The surface this nanobody covered, on a RidA family protein from SAR202 cluster bacterium AD-804-J14_MRT_500m, centred on the end of a helix and the histidine-bearing loop that follows it. The target's N-terminal segment lay to one side, and another loop and the C-terminus lay to the other. All structures and binding outcomes described here came from a structure prediction model, and none was measured experimentally.

Target sequence: MPVERINPKGMADPTGIVHIVRDKNTAYISGQVGRKPDGTLAGMDIRTQTQQVFENLKLALAAVHAGFGDITKTTIYLTDRTDLEGFRDVRNQYLTGELPASTLAFVLGLADPDMKVEVEATVAIPG

Starting nanobody, numbered sequentially along the chain: QVQLQESGGGLVQAGGSLRLSCAAAGRTSDIYPMGWFRQAPGKEREFVGTMVLATGDTYYADSVKGRFIISRDNAKNTVYLQMNSLKPEDTAVYYCAATVIGGPTGRGKPYWGQGTQVTVSS

Predicted structure:
């Protein structure tokens, strides 16, 4: 089965990468940030950006016929230690079923200085 | 439980068009994406395209982008695959897939149709 590269129309246009690579029964979803489909940030606060991150992940999962419970690994980058609670509150509204392995780290910055959160996911595609 | 029935397959010459239909029955209210896969002889099943039913957003494999169009009839729980500019390499059994998402595990549960043969001759 060929490796498939998928850029869903409902996600912001990526530069130099694709949002999803599907290799057989595994999908790799590029780190999602709080950008709306038009490429603009959804807001300046952690809760609004995290909500957009998980909406972006939801679209990417749907493109490979998967749900949040099919995520096997998340890697999470935050830029501000005070945002941990707000991030977790929103994450817990989306990750309510079977949970992934996870790494969370604080980094000096992301690609845009106003980005507060980025989440990368690996998926075991059902069926 | 969801049951899927594909139709519309057949023999077509290269450059031609076909439209496949997939009708869903049963507990269809929880279907989130609905789409198409295909399997050529001796090859693994591959993704063709899908639609998120709640939003109408569509996604396609690169090999069919610009040639294949997914659409829907909400009143009849039916998704269509319009296949244009067909090539011999599009020859395959085409499967409809519908995935139920939102159960307690959060995992997608896929349902598959029986498949419909598409054959593209030179």
């Amino acid at each position: 089965m060929p490796v498939e590269r998928i850029n869903p129309k409902g996600m912001a246009d990526p530069t130099g990468i694709v949002h999803i690579v599907r290799d057989k029964n595994t999908a790799y979803i590029s780190g999602q940030v709080g950008r709306k489909p038009d490429g603009t940030l959804a807001g300046m606060d952690i809760r609004t950006q995290t909500q957009q991150v998980f909406e972006n992940l939801k679209l990417a999962l749907a493109a490979v016929h998967a749900g949040f419970g099919d995520i096997t690994k998340t890697t999470i980058y935050l830029t501000d230690r005070t945002d941990l609670e707000g991030f977790r509150d929103v994450r817990n509204q989306y990750l309510t079923g079977e949970l992934p392995a996870s790494t969370l780290a604080f980094v000096l910055g992301l690609a845009d200085p106003d980005m507060k959160v980025e989440v990368e996911a690996t998926v075991a595609i059902p069926g | 439980q969801v049951q899927l029935q594909e139709s519309g397959g057949g023999l077509v010459q290269a450059g031609g068009s076909l439209r496949l239909s997939c009708a869903a029955a049963g507990r269809t209210s929880d279907i989130y994406p609905m789409g198409w896969f295909r399997q050529a002889p001796g090859k693994e099943r591959e993704f063709v395209g899908t639609m998120v039913l709640a939003t109408g957003d569509t996604y396609y494999a690169d090999s069919v982008k610009g040639r294949f169009i997914i659409s829907r009839d909400n009143a009849k729980n039916t998704v269509y695959l319009q296949m244009n500019s067909l090539k011999p390499e599009d020859t395959a059994v085409y499967y409809c897939a519908a995935t139920v998402i939102g159960g307690p595990t959060g995992r997608g549960k896929p349902y598959w149709g029986q498949g419909t043969q598409v054959t593209v001759s030179s």

At the start, binder P33, F37, T50 and T99 surrounded target H65. Binder Y59 in CDR2 rested on target P8 and A63, while the CDR3 backbone hydrogen-bonded to target F68, G69, D70 and E98. Each variant was made from the current lead, initially this design, and compared with it.

The first variant was T58I, at a CDR2 threonine that only grazed target K9. It ranked better and became the current lead. The isoleucine had the same marginal contact, but binder D57 now met target L59, and binder P110 reached target G127. The benefit may therefore have been indirect, through a small change in how the nanobody sat.

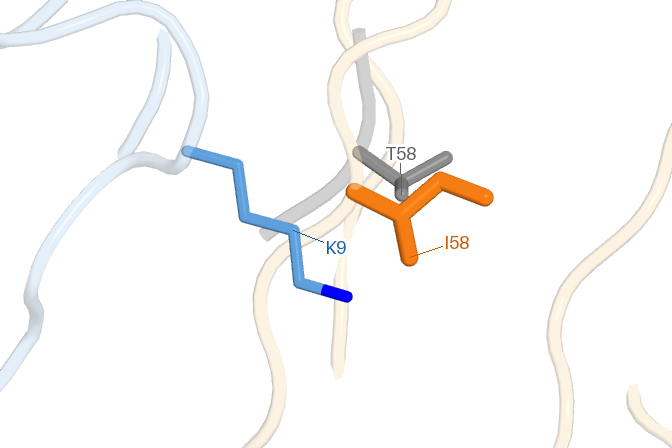
T58I beside target K9, with the old side chain gray, the new one orange and target residues blue. These views use one predicted model apiece and draw its polar contacts as dashes; some don't hold up in repeat predictions, and the text doesn't count them.

Y32E+T50V changed a CDR1 tyrosine lying against target A62 and a CDR2 threonine that touched target A63 and hydrogen-bonded to H65. Predicted binding was greatly reduced, and the model could not place the nanobody with confidence. Valine has threonine's shape without its hydroxyl, so losing that bond is a plausible cause, although a glutamate beside nonpolar A62 could also have hurt.

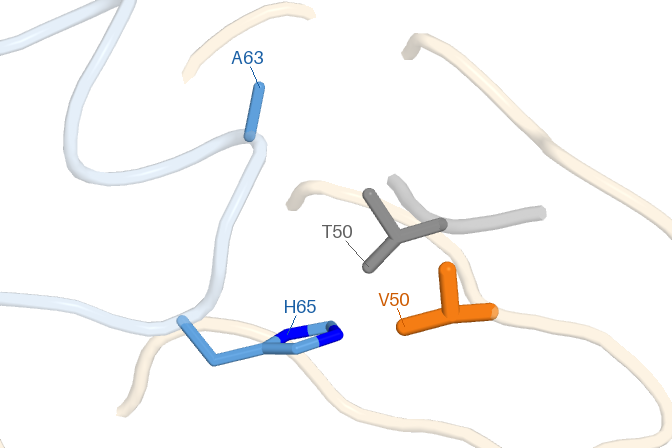
T50V with target A63 and H65.

Next came Y59F+I101Q+G108S. Binder Y59 had contacted target I6, P8 and A63, I101 had covered target A66 and G67, and the G108 backbone had bonded to target D70. The variant ranked far worse. Phenylalanine still packed and serine added hydrogen bonds to target G67 and D70, but glutamine found no steady partner, and binder G106 lost its backbone bonds to target F68 and G69. The new bonds may have come at the price of displacing CDR3.

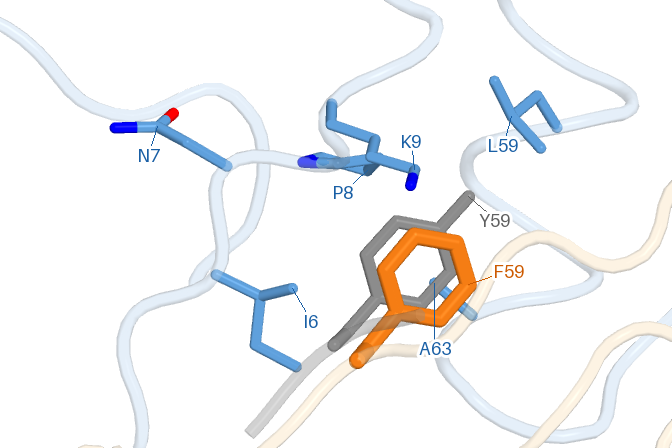
Y59F among target I6, P8, L59 and A63.

D57I+P110T replaced a CDR2 aspartate lying on target L59 and a CDR3 proline against target P126 and G127. Predicted binding improved, and both mutations were carried forward. I57 packed against target G10 and L59, T110 merely brushed target H65, and binder Y59 gained a hydrogen bond to the target L59 backbone. Isoleucine probably suited a leucine neighbour better than a charged group did, though neither mutation was tested alone.

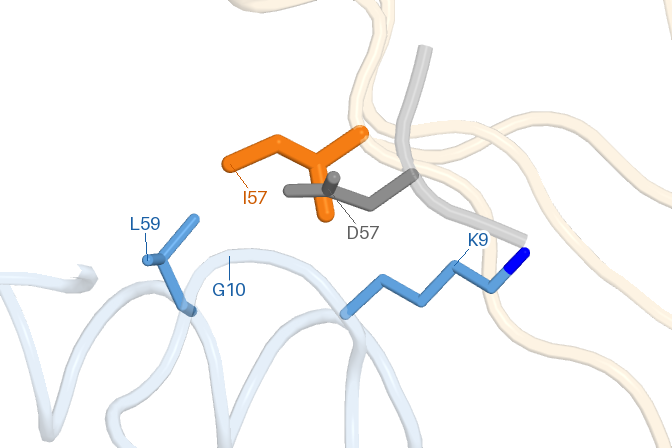
D57I near target K9, G10 and L59.

P33V+P104R exchanged two prolines, one in CDR1 against target A62 and H65, the other in CDR3 just reaching target T96 and G97. The ranking was about the same, so the current lead stayed. Valine kept the proline's partners, and arginine only skirted target T96 to E98. Another small nonpolar side chain seemed able to serve at position 33.

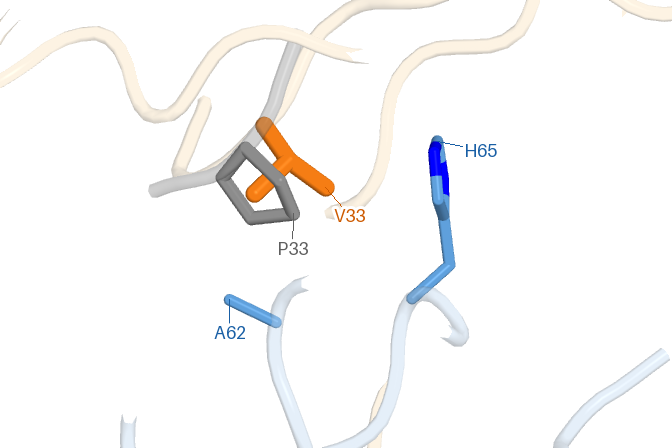
P33V with target A62 and H65.

I101L altered a CDR3 isoleucine resting on target G67. Predicted binding was essentially unchanged, and the mutation was not kept. Leucine made only glancing contact with target A66 and G67, which suggests that close packing here contributed little.

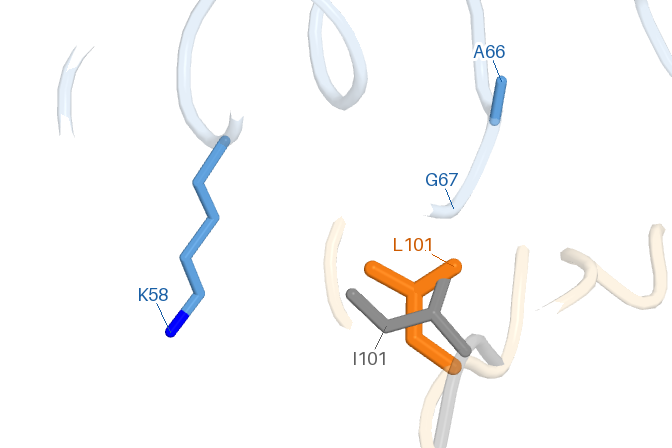
I101L near target K58, A66 and G67.

In Y32I+Y59L+G106N, binder Y32 had leaned on target K58 and A62, Y59 had touched target P8 and A63 while bonding to L59, and G106 had paired with the backbone of target F68 and G69. By the model, this variant was less likely to bind. N106 kept the pairing and added a bond to target T96, but I32 scarcely reached target A62, and the new leucine packed without a hydrogen bond. Losing the tyrosines probably outweighed any gain in CDR3.

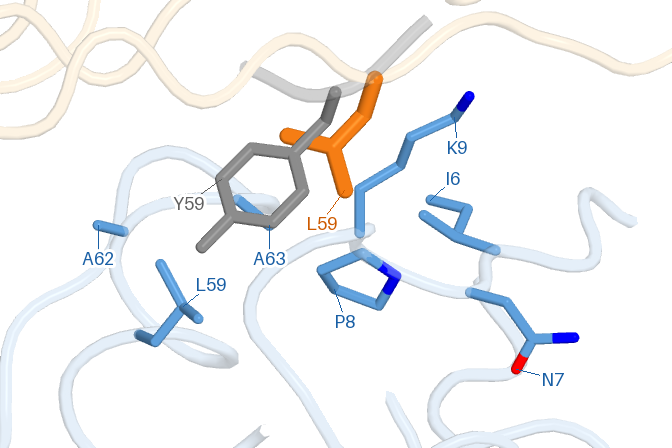
Y59L among target I6, P8, L59, A62 and A63.

V52N+I58M changed CDR2 residues in light contact with target A62 and K9, respectively. It ranked far worse, and no reliable binding arrangement emerged. Such slight contacts do not explain so large a loss, which might instead reflect an altered CDR2 conformation.

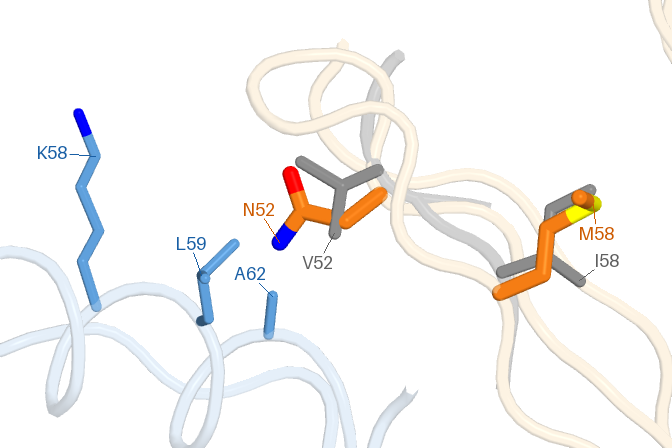
V52N+I58M overlaid on the current lead's pose, with target K58, L59 and A62.

Y32L+G35K+G106L replaced the tyrosine on target K58 and A62, a CDR1 glycine at the edge of target H65, and the glycine bonded to target F68 and G69. Predicted binding fell sharply, leaving the nanobody's position uncertain. A long, charged lysine may have crowded the space around H65, but the leucines cannot be cleared of blame.

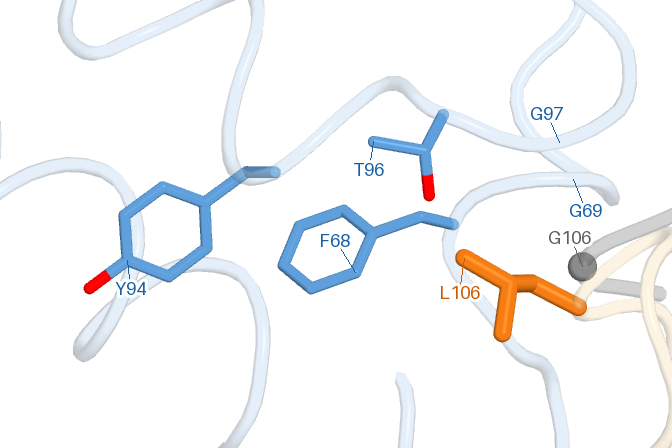
G106L with target F68, G69, Y94, T96 and G97.

G103L+P104R+G106Q lay entirely in CDR3. G103 had no consistent target contact, P104 grazed target T96 and G97, and G106 held target F68 and G69 through its backbone. The variant ranked better and became the current lead.

Q106 preserved those backbone bonds, packed against target F68, T96 and G97, and hydrogen-bonded to the backbones of Y94, T96 and G97 and to the T96 side chain. L103 and R104 made little or no contact. Glutamine's amide can both donate and accept hydrogen bonds, which suits an exposed loop backbone. That makes it the likeliest contributor, though no variant isolated it.

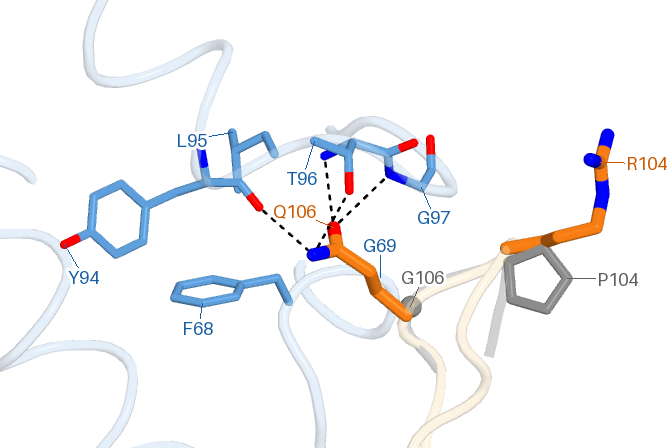
G106Q and P104R with target F68, G69 and Y94 to G97.

M34I+A97M+R104K changed binder M34 and A97, both barely in reach of target H65, and the arginine skirting target T96 to E98. The model judged it much less likely to bind. M97 now pressed on H65, I34 and K104 offered little or no contact, and binder F47 and Y59 lost target I6 and A62, respectively. Extra bulk beside the histidine may have shifted the nanobody.

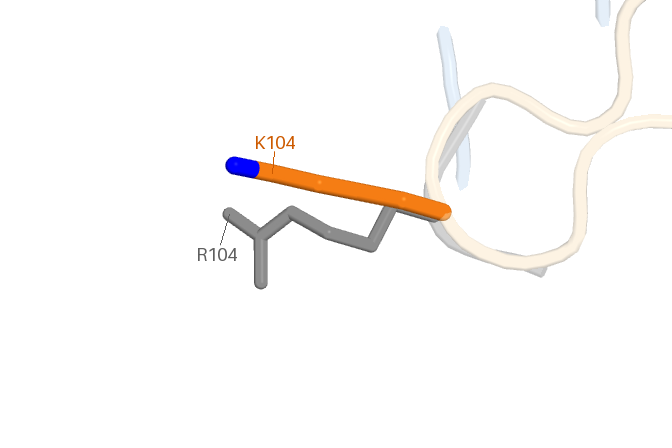
R104K, with no target residue near enough to be drawn.

Y59E replaced the CDR2 tyrosine that lay across target P8, A62 and A63 and bonded to the backbone of target L59. It ranked worse. Glutamate touched target I6 and P8 but gave up the alanines and the hydrogen bond. As a single mutation, it showed that the model preferred tyrosine, probably because the ring covered a nonpolar patch while the hydroxyl reached the backbone.

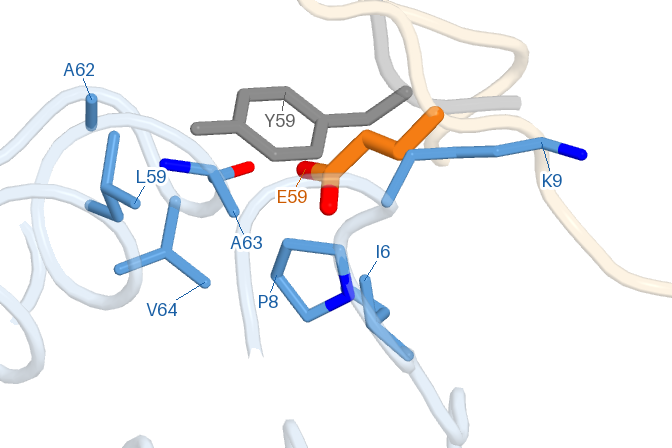
Y59E among target I6, P8, L59, A62 and A63.

Y59H+R104F+G108Y altered that same tyrosine, the arginine near target T96 to E98, and the glycine whose backbone bonded to target D70. Predicted binding was much reduced, and the model settled on no trustworthy complex. An aromatic ring may not have fitted at position 108, and histidine may have covered the nonpolar patch less well than tyrosine.

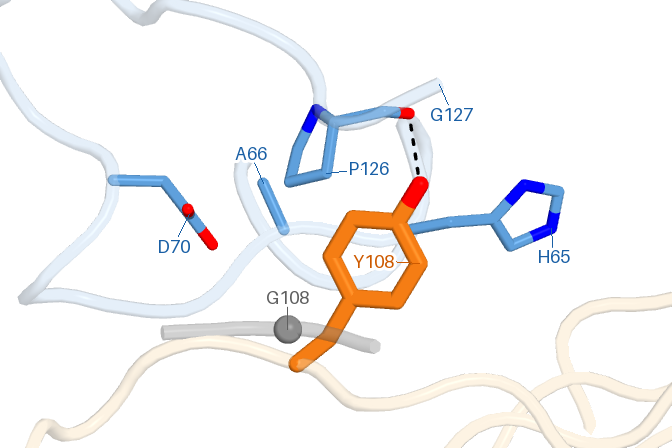
G108Y near target H65, A66, D70, P126 and G127.

Y59I+G108L again changed the tyrosine on target P8, A62 and A63 and the glycine at target D70, this time leaving binder R104 alone. It ranked far worse, with no dependable placement. Every variant that replaced G108 fared very poorly, which would fit a tight space, but each also replaced Y59, so the effects could not be separated.

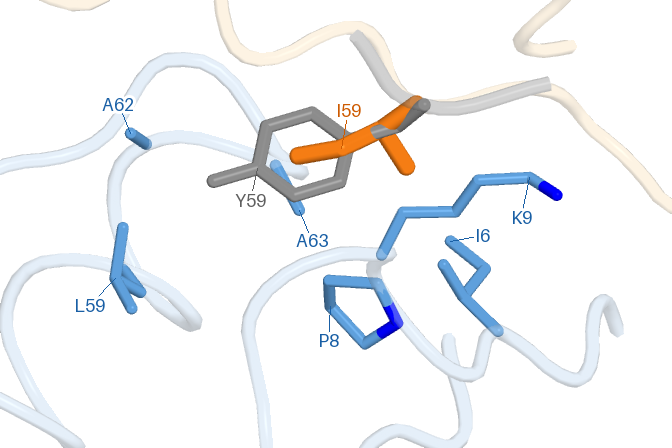
Y59I among target I6, P8, L59, A62 and A63.

G35T added a side chain to the CDR1 glycine that just reached target H65. By the model, binding became far less likely. Threonine packed against H65 and hydrogen-bonded to it, yet binder F47 lost its contacts with target E4 and I6, and binder Y59 lost its bond to target L59. The glycine apparently left room that the histidine needed for the wider interface to close, so a new local bond was a poor guide to the overall result.

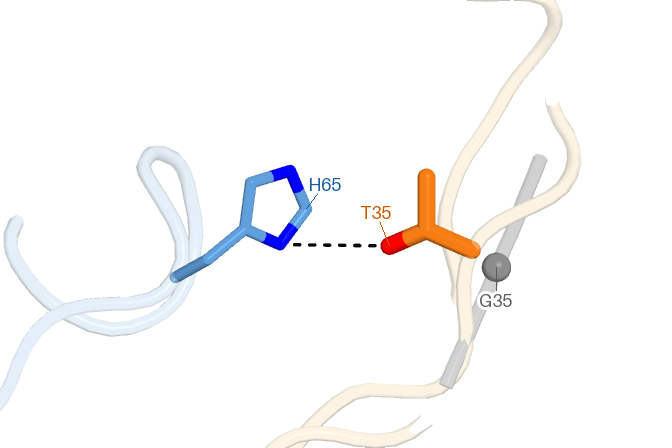
G35T beside target H65.

Y32K+P33G+T110A replaced the tyrosine on target A62, the proline against target H65 and a threonine that brushed H65. Predicted binding was reduced. K32 had no stable partner, G33 hardly touched H65, and A110 grazed target P126 and G127. Binder E44 gained a salt bridge to target K24, but framework F37 lost target H65 and F47 lost target E4 and I6. Weaker CDR1 packing may have loosened these neighbouring contacts.

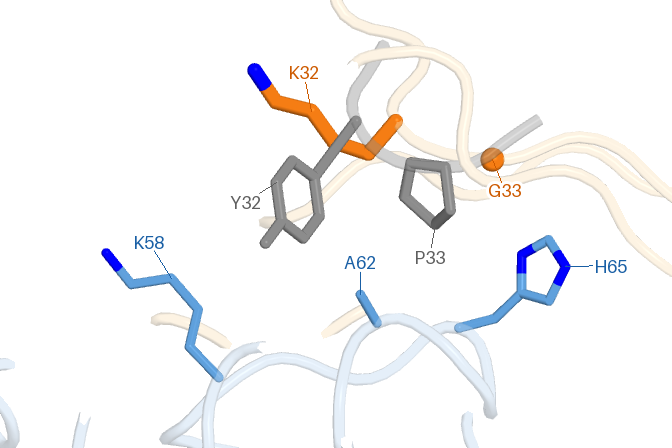
P33G and Y32K with target K58, A62 and H65.

Y32N+P33A+Q106G changed the same CDR1 pair on target A62 and H65, along with the glutamine bonded to target Y94, T96 and G97. This variant ranked far worse. N32 and A33 touched the target only lightly, and G106 retained just the backbone bonds to target F68 and G69. Shrinking side chains in both loops probably removed support from two regions at once.

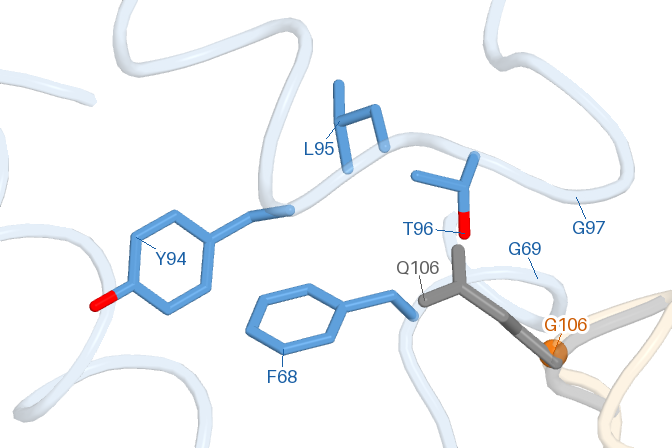
Q106G with target F68, G69 and Y94 to G97.

T50L+T99W+T105R replaced binder T50 and T99, both hydrogen-bonded to target H65, and T105, which lay against target E98 and paired with its backbone. Predicted binding dropped steeply, and the model found no convincing pose. Leucine and tryptophan would remove the hydroxyls and add bulk around the histidine, a likely cause, although the arginine's share is unknown.

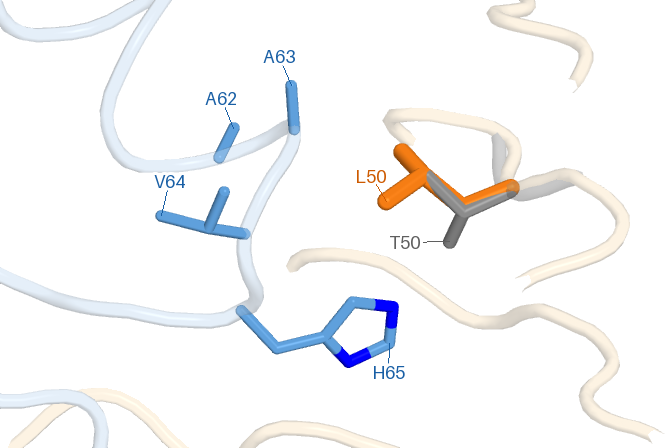
T50L overlaid on the current lead's pose, with target A62 to H65.

The best design overall was the lead established by G103L+P104R+G106Q. It carried D57I+T58I+G103L+P104R+G106Q+P110T, ranked far better than the starting nanobody, and had a confidently predicted interface.

Final sequence: QVQLQESGGGLVQAGGSLRLSCAAAGRTSDIYPMGWFRQAPGKEREFVGTMVLATGIIYYADSVKGRFIISRDNAKNTVYLQMNSLKPEDTAVYYCAATVIGLRTQRGKTYWGQGTQVTVSS

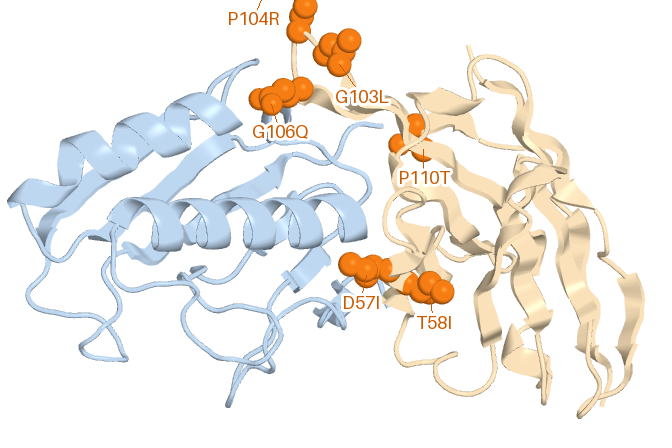
The final complex, with the target pale blue, the binder pale orange and side chains that differ from the start as orange spheres.

The predictions favored a binder that enclosed target H65 without crowding it. Small hydroxyl-bearing side chains at binder 50 and 99 supplied hydrogen bonds, F37 and a small nonpolar residue at 33 supplied packing, and glycine at 35 left space. On the target's helix and N-terminal segment, the preferred designs had tyrosines at binder 32 and 59, isoleucines at 57 and 58, and F47 against target I6. In CDR3, the best design combined backbone bonds from 105, 106 and 108 with glutamine at 106 reaching the target's Y94 to G97 stretch, and arginine at 107 forming salt bridges with target D70 and E98.

The clearest changes to avoid, by the model, were added bulk at binder 35 and an acidic residue at 59. Combined mutations also argued, less directly, against enlarging 50, 97, 99 or 108 and against giving up Y32. An extra hydrogen bond or salt bridge did not improve predicted binding when it came with the loss of the CDR3 backbone pairing or the F47 contacts.